# Side-chain changes in a minibinder for a nematode ubiquitin-like domain

A leucine on a β-strand, bordered by serines, threonines and an isoleucine, was the hydrophobic centre of this site. The target was a ubiquitin-like domain-containing protein from Ascaridoidea, possibly a single domain of it, and the binder was a 79-residue miniprotein. All structures, and all judgments of whether binding rose, fell or held, were computed rather than measured.

Target sequence: MIQTNILSSKNSRGTTLSIDLEPTATVKQLLAELRSEHALKDEDINNAKLIFKGKKLEFDKTLEESGIENCSIITIEQV

Starting binder: SLKKYYKIFVANEKPDKDGKIMVLVAEYDPEKDTLGGLIVKMRVPADQVEPGAILTEDEFKKLVEDNKENAEVPYQEDN

That leucine, the target's Leu7, initially lay against binder residues Phe9, Leu24, Leu35 and Ile39. Binder Val10 paired its backbone with target Gly14 and Thr16, binder Asp33 formed a salt bridge with target Lys10, and binder Pro74 and Tyr75 met target Ile73. Each step made substitutions in the reference, meaning the best binder up to that point.

## 1. V10Q

With V10Q in the binder, predicted binding went down sharply, and the complex could not be modelled reliably. Val10, in the binder's first strand, had hydrogen-bonded to target Gly14 and Thr16 through its backbone. Glutamine has the same backbone groups, so the cause was probably indirect: a β-branched, nonpolar valine may hold this strand in shape better than a flexible, polar side chain.

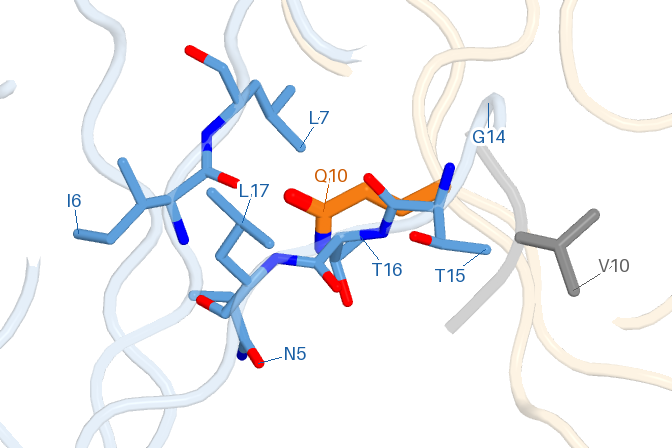
V10Q overlaid on the earlier pose near target Gly14, Thr15 and Thr16, with the old side chain gray, the new one orange and target residues blue. Each close-up shows one of several predicted models, with close polar atoms joined by dashes; some don't hold up in repeat predictions, and the text doesn't count them.

## 2. D78N

Following D78N, computed binding was essentially unaltered. Binder Asp78, in a terminal loop, had only grazed target Lys53 and Gly54, and the neutral asparagine made no lasting contact. Binder Tyr75 also lost its contact with target Phe52 and its hydrogen bond to the Ile73 backbone, suggesting that these mattered little. The starting design remained the reference.

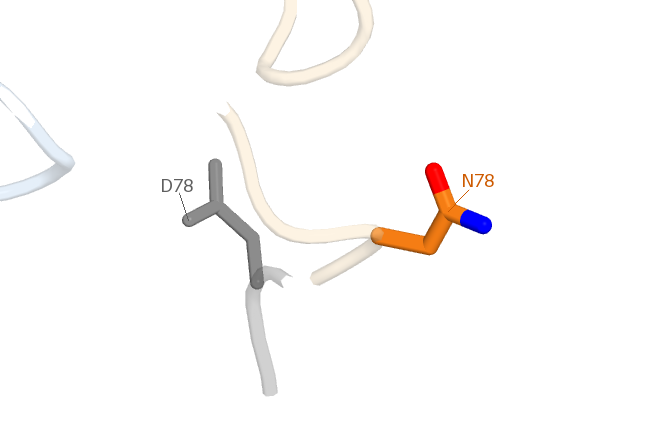
D78N, with the old binder overlaid on the new pose and no target residue near enough to draw.

## 3. F9V/L35G/P51D/Y75F

When introduced together, F9V/L35G/P51D/Y75F severely impaired predicted binding, leaving no dependable pose. Binder Phe9 had covered target Leu7, Ser8 and Thr15, while Leu35, in the third strand, had reached target Leu7, Ser8, Ser9 and Thr75. Valine and glycine removed much of that nonpolar bulk. The binder also gained a charge where Pro51 had met target Gly14, and lost its Tyr75 hydroxyl. No single cause could be isolated.

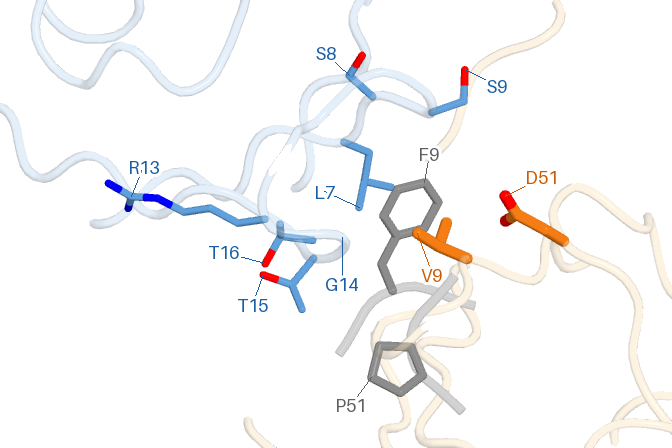
F9V and P51D near target Leu7, Ser8, Gly14 and Thr15.

## 4. V10Q/L24I/Y75F/D78H

Making V10Q/L24I/Y75F/D78H sent predicted binding far down, with no credible placement on the target. V10Q had done as much alone and could account for the loss. Little could therefore be learned about the binder's isoleucine facing target Leu7 and Ile73, its phenylalanine at position 75, or its histidine in the terminal loop.

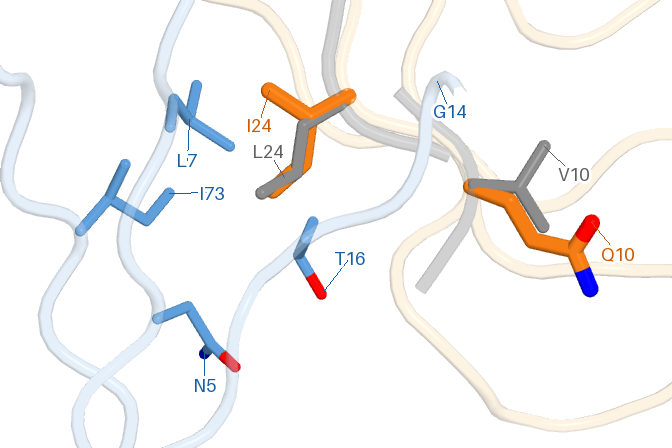
L24I and V10Q overlaid on the earlier pose beside target Leu7, Gly14, Thr16 and Ile73.

## 5. K7M/F9V/L24N/D33Q

Following K7M/F9V/L24N/D33Q, modelled binding was greatly reduced and the pose became uncertain. Binder Leu24, in the second strand, had rested against target Leu7, Thr16 and Ile73. An amide there, together with the smaller Val9, plausibly left target Leu7 poorly covered. D33Q also removed the charge paired with target Lys10, whereas binder Lys7 had merely brushed target Ser9.

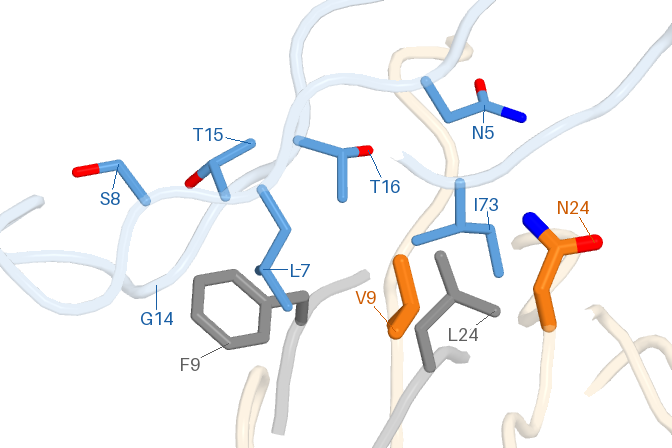
F9V and L24N near target Leu7, Thr15, Thr16 and Ile73.

## 6. L24P/A26L/D33P/L35M

In this binder, L24P/A26L/D33P/L35M strongly impaired computed binding, and no trustworthy complex emerged. Proline lacks a backbone NH and fits strands poorly, so placing it in both the second and third strands may have distorted the binder's sheet. Binder Asp33 had also used its backbone to bond with target Ser9. Any effect of the binder's new Leu26 or Met35, at positions facing target Leu7, was obscured.

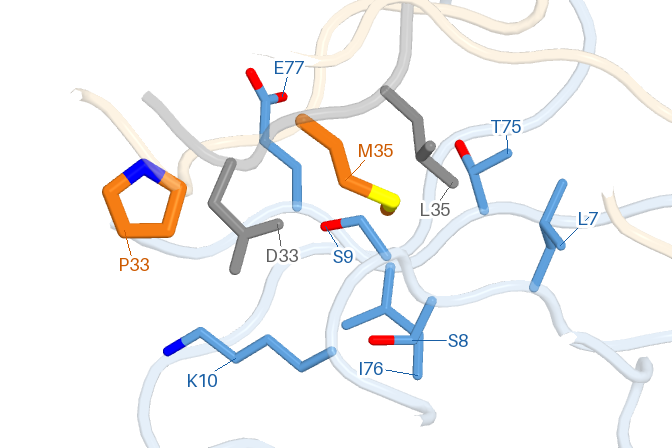
L35M and D33P near target Leu7, Ser9, Lys10 and Thr75.

## 7. F9V/D33N

With F9V/D33N, predicted binding dropped steeply and the binder had no reliable position. Valine could not be expected to span target Leu7, Ser8 and Thr15 as the phenyl ring had, and asparagine could not form a salt bridge with target Lys10. Every variant containing F9V had fared this poorly, which cast suspicion on it, although it was never tested alone.

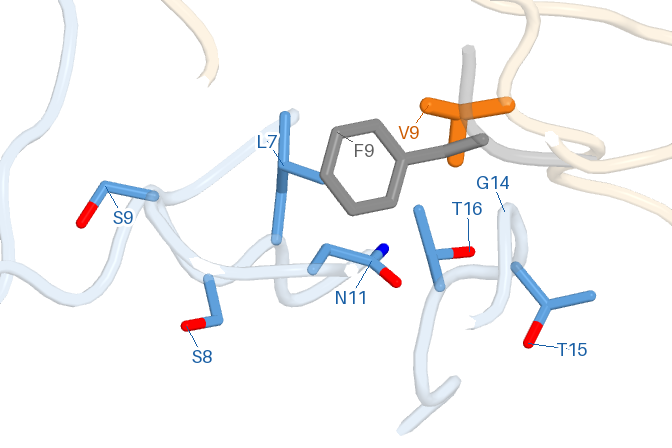
F9V near target Leu7, Ser8 and Thr15.

## 8. D33H/L35S/I39K/D78E

Following D33H/L35S/I39K/D78E, computed binding was much reduced, without a convincing pose. Binder Ile39, in the fourth strand, had touched target Leu7 and Ile73. Lysine there and serine at binder position 35 put charged and polar groups against a hydrophobic patch, probably at a cost in desolvation. Histidine also replaced the acidic partner of target Lys10.

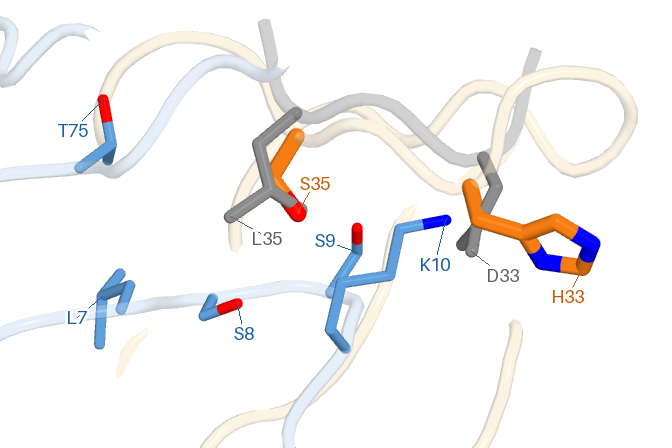
L35S and D33H overlaid on the earlier pose near target Leu7, Ser9, Lys10 and Thr75.

## 9. L24I/D66E

When introduced, L24I/D66E had no appreciable effect on predicted binding. Binder Ile24 met target Leu7, Thr16 and Ile73 just as leucine had, consistent with their equal size and nonpolar character. Binder Ile39 lost touch with target Leu7, while binder Lys41 reached target Ile73. Position 66, in the binder's helix, stayed out of steady contact. Neither substitution was kept.

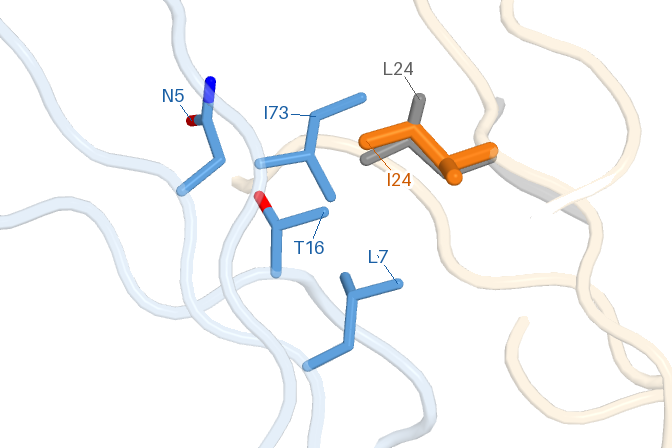
L24I beside target Asn5, Leu7, Thr16 and Ile73.

## 10. I8V/P74A

With I8V/P74A, predicted binding went up, and this variant became the reference. Binder Val8 skimmed target Gly14 as isoleucine had, and Ala74 touched target Ile73 more lightly than proline. Binder Tyr75 left target Phe52 and moved its hydrogen bond from the backbone of target Ile73 to that of Gly54, while binder Leu35 lost target Ser8. Removing proline may have relaxed the binder's sixth strand, but the contacts did not clearly explain the gain or assign it to either substitution.

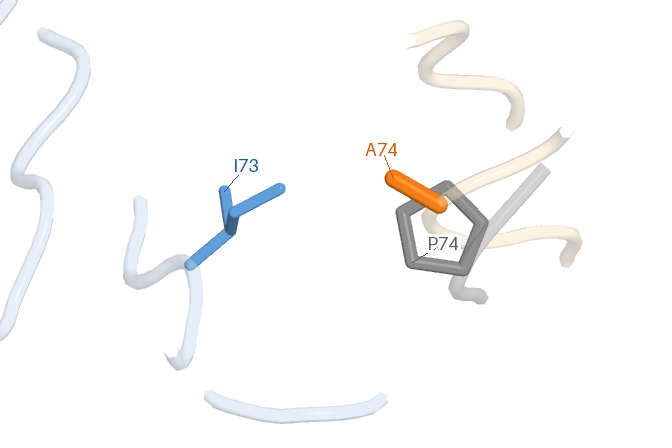
P74A beside target Ile73.

## 11. F9L/L24E

Following F9L/L24E, modelled binding was drastically reduced, and no pose could be trusted. Leucine kept binder position 9 nonpolar but gave up the broad ring over target Leu7. Glutamate at position 24 would have faced target Leu7 and Ile73, which cannot compensate a charge. That seemed the likelier problem, though the two were not separated.

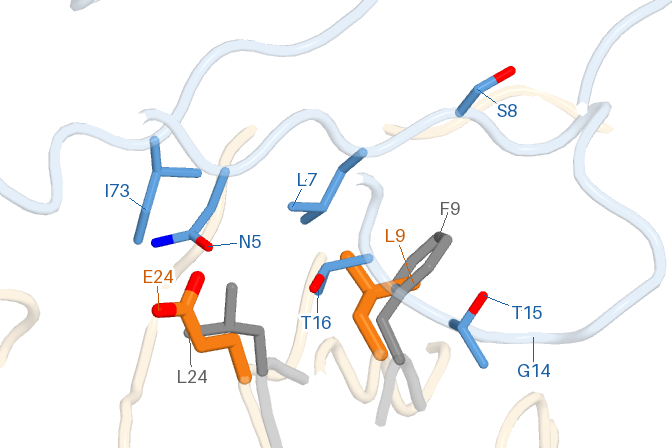
F9L and L24E overlaid on the earlier pose near target Leu7, Thr15, Thr16 and Ile73.

## 12. A11V

On its own, A11V had no real effect on computed binding. Binder Ala11, in the loop after the first strand, had sat against target Thr16, whereas valine made only glancing contact with Thr16 and Asn5. The extra methyl groups apparently found nothing to fill at this polar edge, and the reference was unchanged.

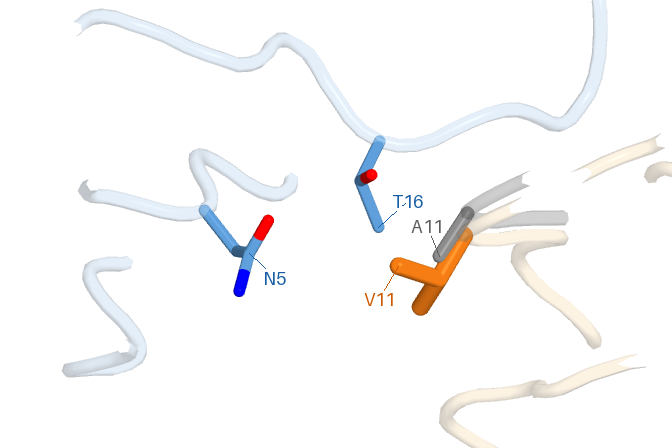
A11V beside target Asn5 and Thr16.

## 13. L24F/I39V/A74I/Y75L

With L24F/I39V/A74I/Y75L, predicted binding went down. Binder Phe24 kept leucine's contacts and Ile74 pressed more closely on target Ile73, but the shorter Val39 no longer reached that residue. Binder Leu75 only brushed target Lys53 and lacked tyrosine's hydrogen bond to target Gly54. These losses may have outweighed the added hydrophobic bulk, and the variant was dropped.

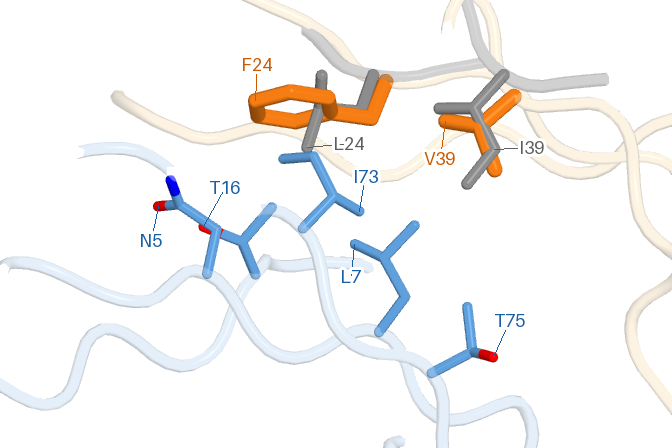
L24F and I39V near target Leu7, Thr16, Ile73 and Thr75.

## 14. V8Q/V10W/L24D/P51Q

Following V8Q/V10W/L24D/P51Q, computed binding was heavily reduced and the complex was left ill-defined. Aspartate brought a charge to the patch around target Leu7, while tryptophan replaced the compact valine in the binder's pairing strand. Both glutamines occupied positions near target Gly14. Any of these could have contributed.

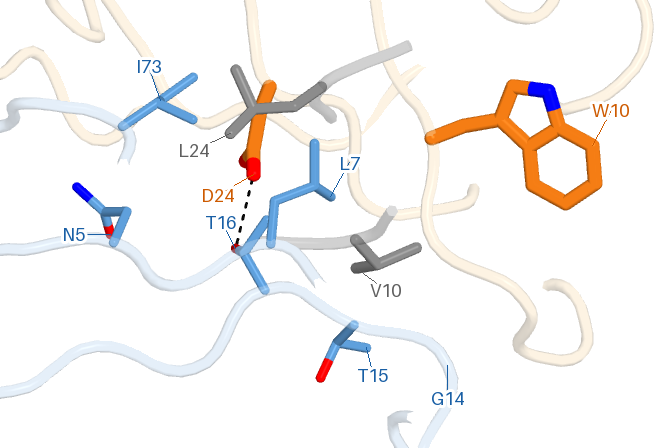
L24D and V10W near target Leu7, Gly14, Thr16 and Ile73.

## 15. V10T

When introduced alone, V10T impaired predicted binding and was not kept. Binder Thr10 preserved the backbone bonds to target Gly14 and Thr16, and binder Leu35 even regained target Ser8, so the contacts did not explain the decline. Threonine has valine's branched shape with a hydroxyl in place of a methyl. Beside the larger loss with glutamine, this suggested that both shape and nonpolar character counted here.

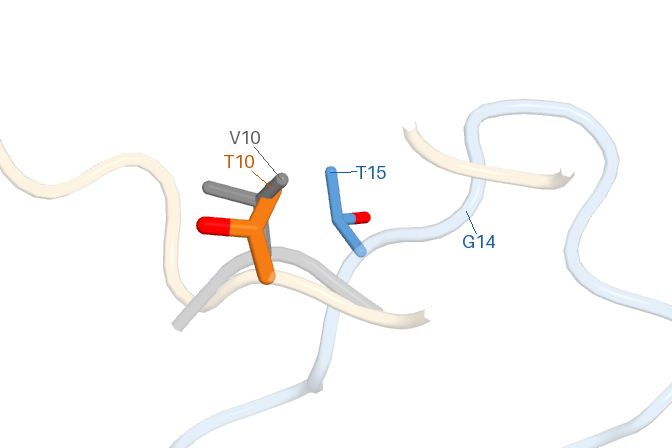
V10T beside target Gly14 and Thr15.

## 16. F9Y/E13N/L24V/D33E

With F9Y/E13N/L24V/D33E, predicted binding stayed about where it was, as did the reference. Binder Tyr9 retained the ring's contacts and added a hydrogen bond to the backbone of target Ser8, and binder Lys41 reached target Ile73. In exchange, Val24 lost target Thr16, Asn13 lost a faint contact with target Thr15, and Tyr75 released target Gly54. Binder Glu33 kept only its backbone bond to target Ser9. The salt bridge to target Lys10 thus appeared dispensable, at least in this combination.

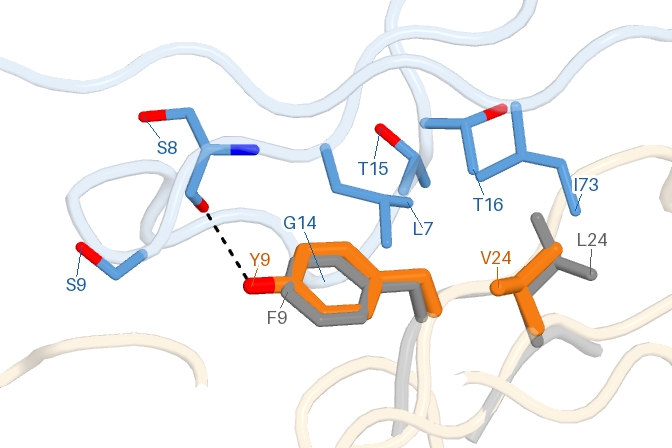
F9Y and L24V near target Leu7, Ser8, Thr15 and Ile73.

## 17. L24I

Following L24I, computed binding was enhanced, and the substitution was carried forward. Binder Ile24 still touched target Leu7, Thr16 and Ile73. Binder Leu35 regained target Ser8, while Ile39 lost target Leu7 and Tyr75 lost its bond to target Gly54. Isoleucine's preference for strands may have helped, since the contacts showed no obvious net gain. It had been neutral alongside D66E in step 9, before I8V/P74A, so the benefit may depend on context.

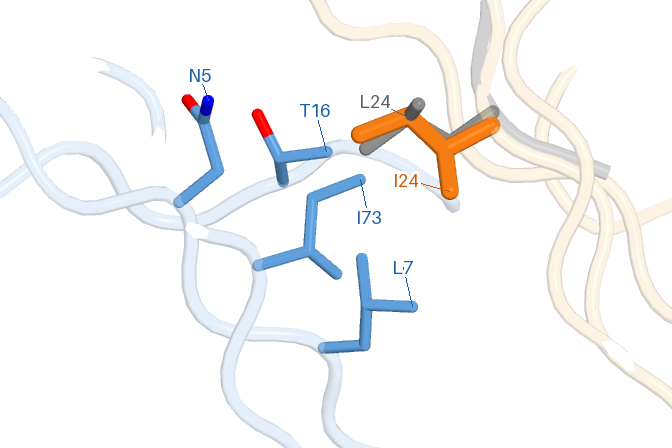
L24I among target Asn5, Leu7, Thr16 and Ile73.

## 18. K3P/A11V/K14R/L35Y

When introduced together, K3P/A11V/K14R/L35Y improved predicted binding, giving a new reference. Binder Tyr35 gave up leucine's contacts with target Leu7 and Ser8 but kept Thr75. It also hydrogen-bonded to the backbone of target Ser9, lay against target Glu77 and bonded to that residue through its own backbone. A ring bearing a hydroxyl seemed well suited to this polar rim.

Binder Lys7 and Tyr28 closed on target Ser9, and binder Glu13 on target Thr15, while Ile24 lost target Thr16 and Asp33 lost its backbone bond to target Ser9. The binder's Pro3 and Arg14 made no persistent contact, and Val11 only grazed target Thr16. L35Y was the most plausible contributor, but it was not isolated.

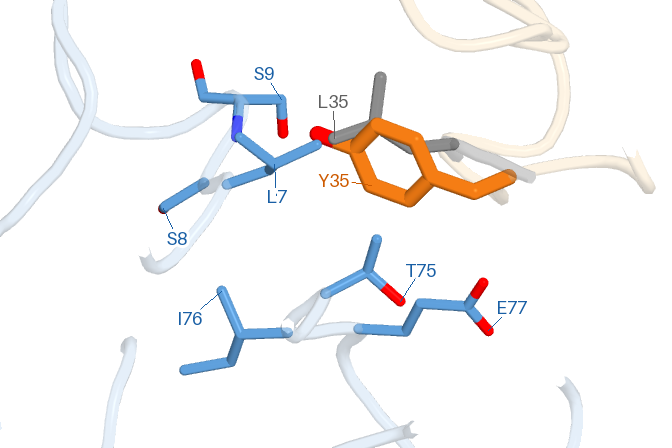
L35Y near target Leu7, Ser9, Thr75 and Glu77.

## The resulting design

The best design was that of step 18, carrying K3P/I8V/A11V/K14R/L24I/L35Y/P74A. It was predicted to bind far better than the start, with a confidently modelled interface.

Final binder: SLPKYYKVFVVNERPDKDGKIMVIVAEYDPEKDTYGGLIVKMRVPADQVEPGAILTEDEFKKLVEDNKENAEVAYQEDN

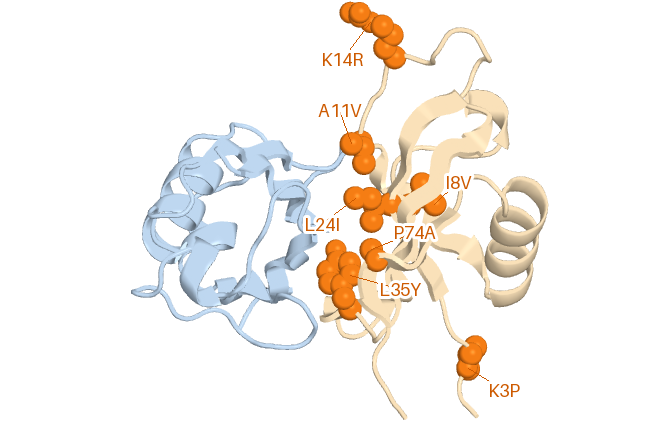
The whole final complex, with the target pale blue, the binder pale orange and side chains that differ from the start as orange spheres.

## What this target wants from a binder

The predictions favored nonpolar cover for target Leu7 and Ile73: an aromatic ring at binder position 9, with isoleucines at 24 and 39. They also favored valine at binder position 10, whose backbone paired with target Gly14 and Thr16.

At the rim, the favored design placed Tyr35 among target Ser9, Thr75 and Glu77, Tyr75 against target Lys53, and Pro51 against target Gly14. Binder Asp33 engaged target Ser9 and Lys10, although glutamate was tolerated in one combination.

The clearest thing to avoid was a polar side chain at binder position 10, where single substitutions lowered predicted binding. On evidence from combined substitutions only, the predictions also disfavored losing the ring at position 9, polar or charged residues at 24 and 39, very small residues at 35, and prolines in the strands facing the target.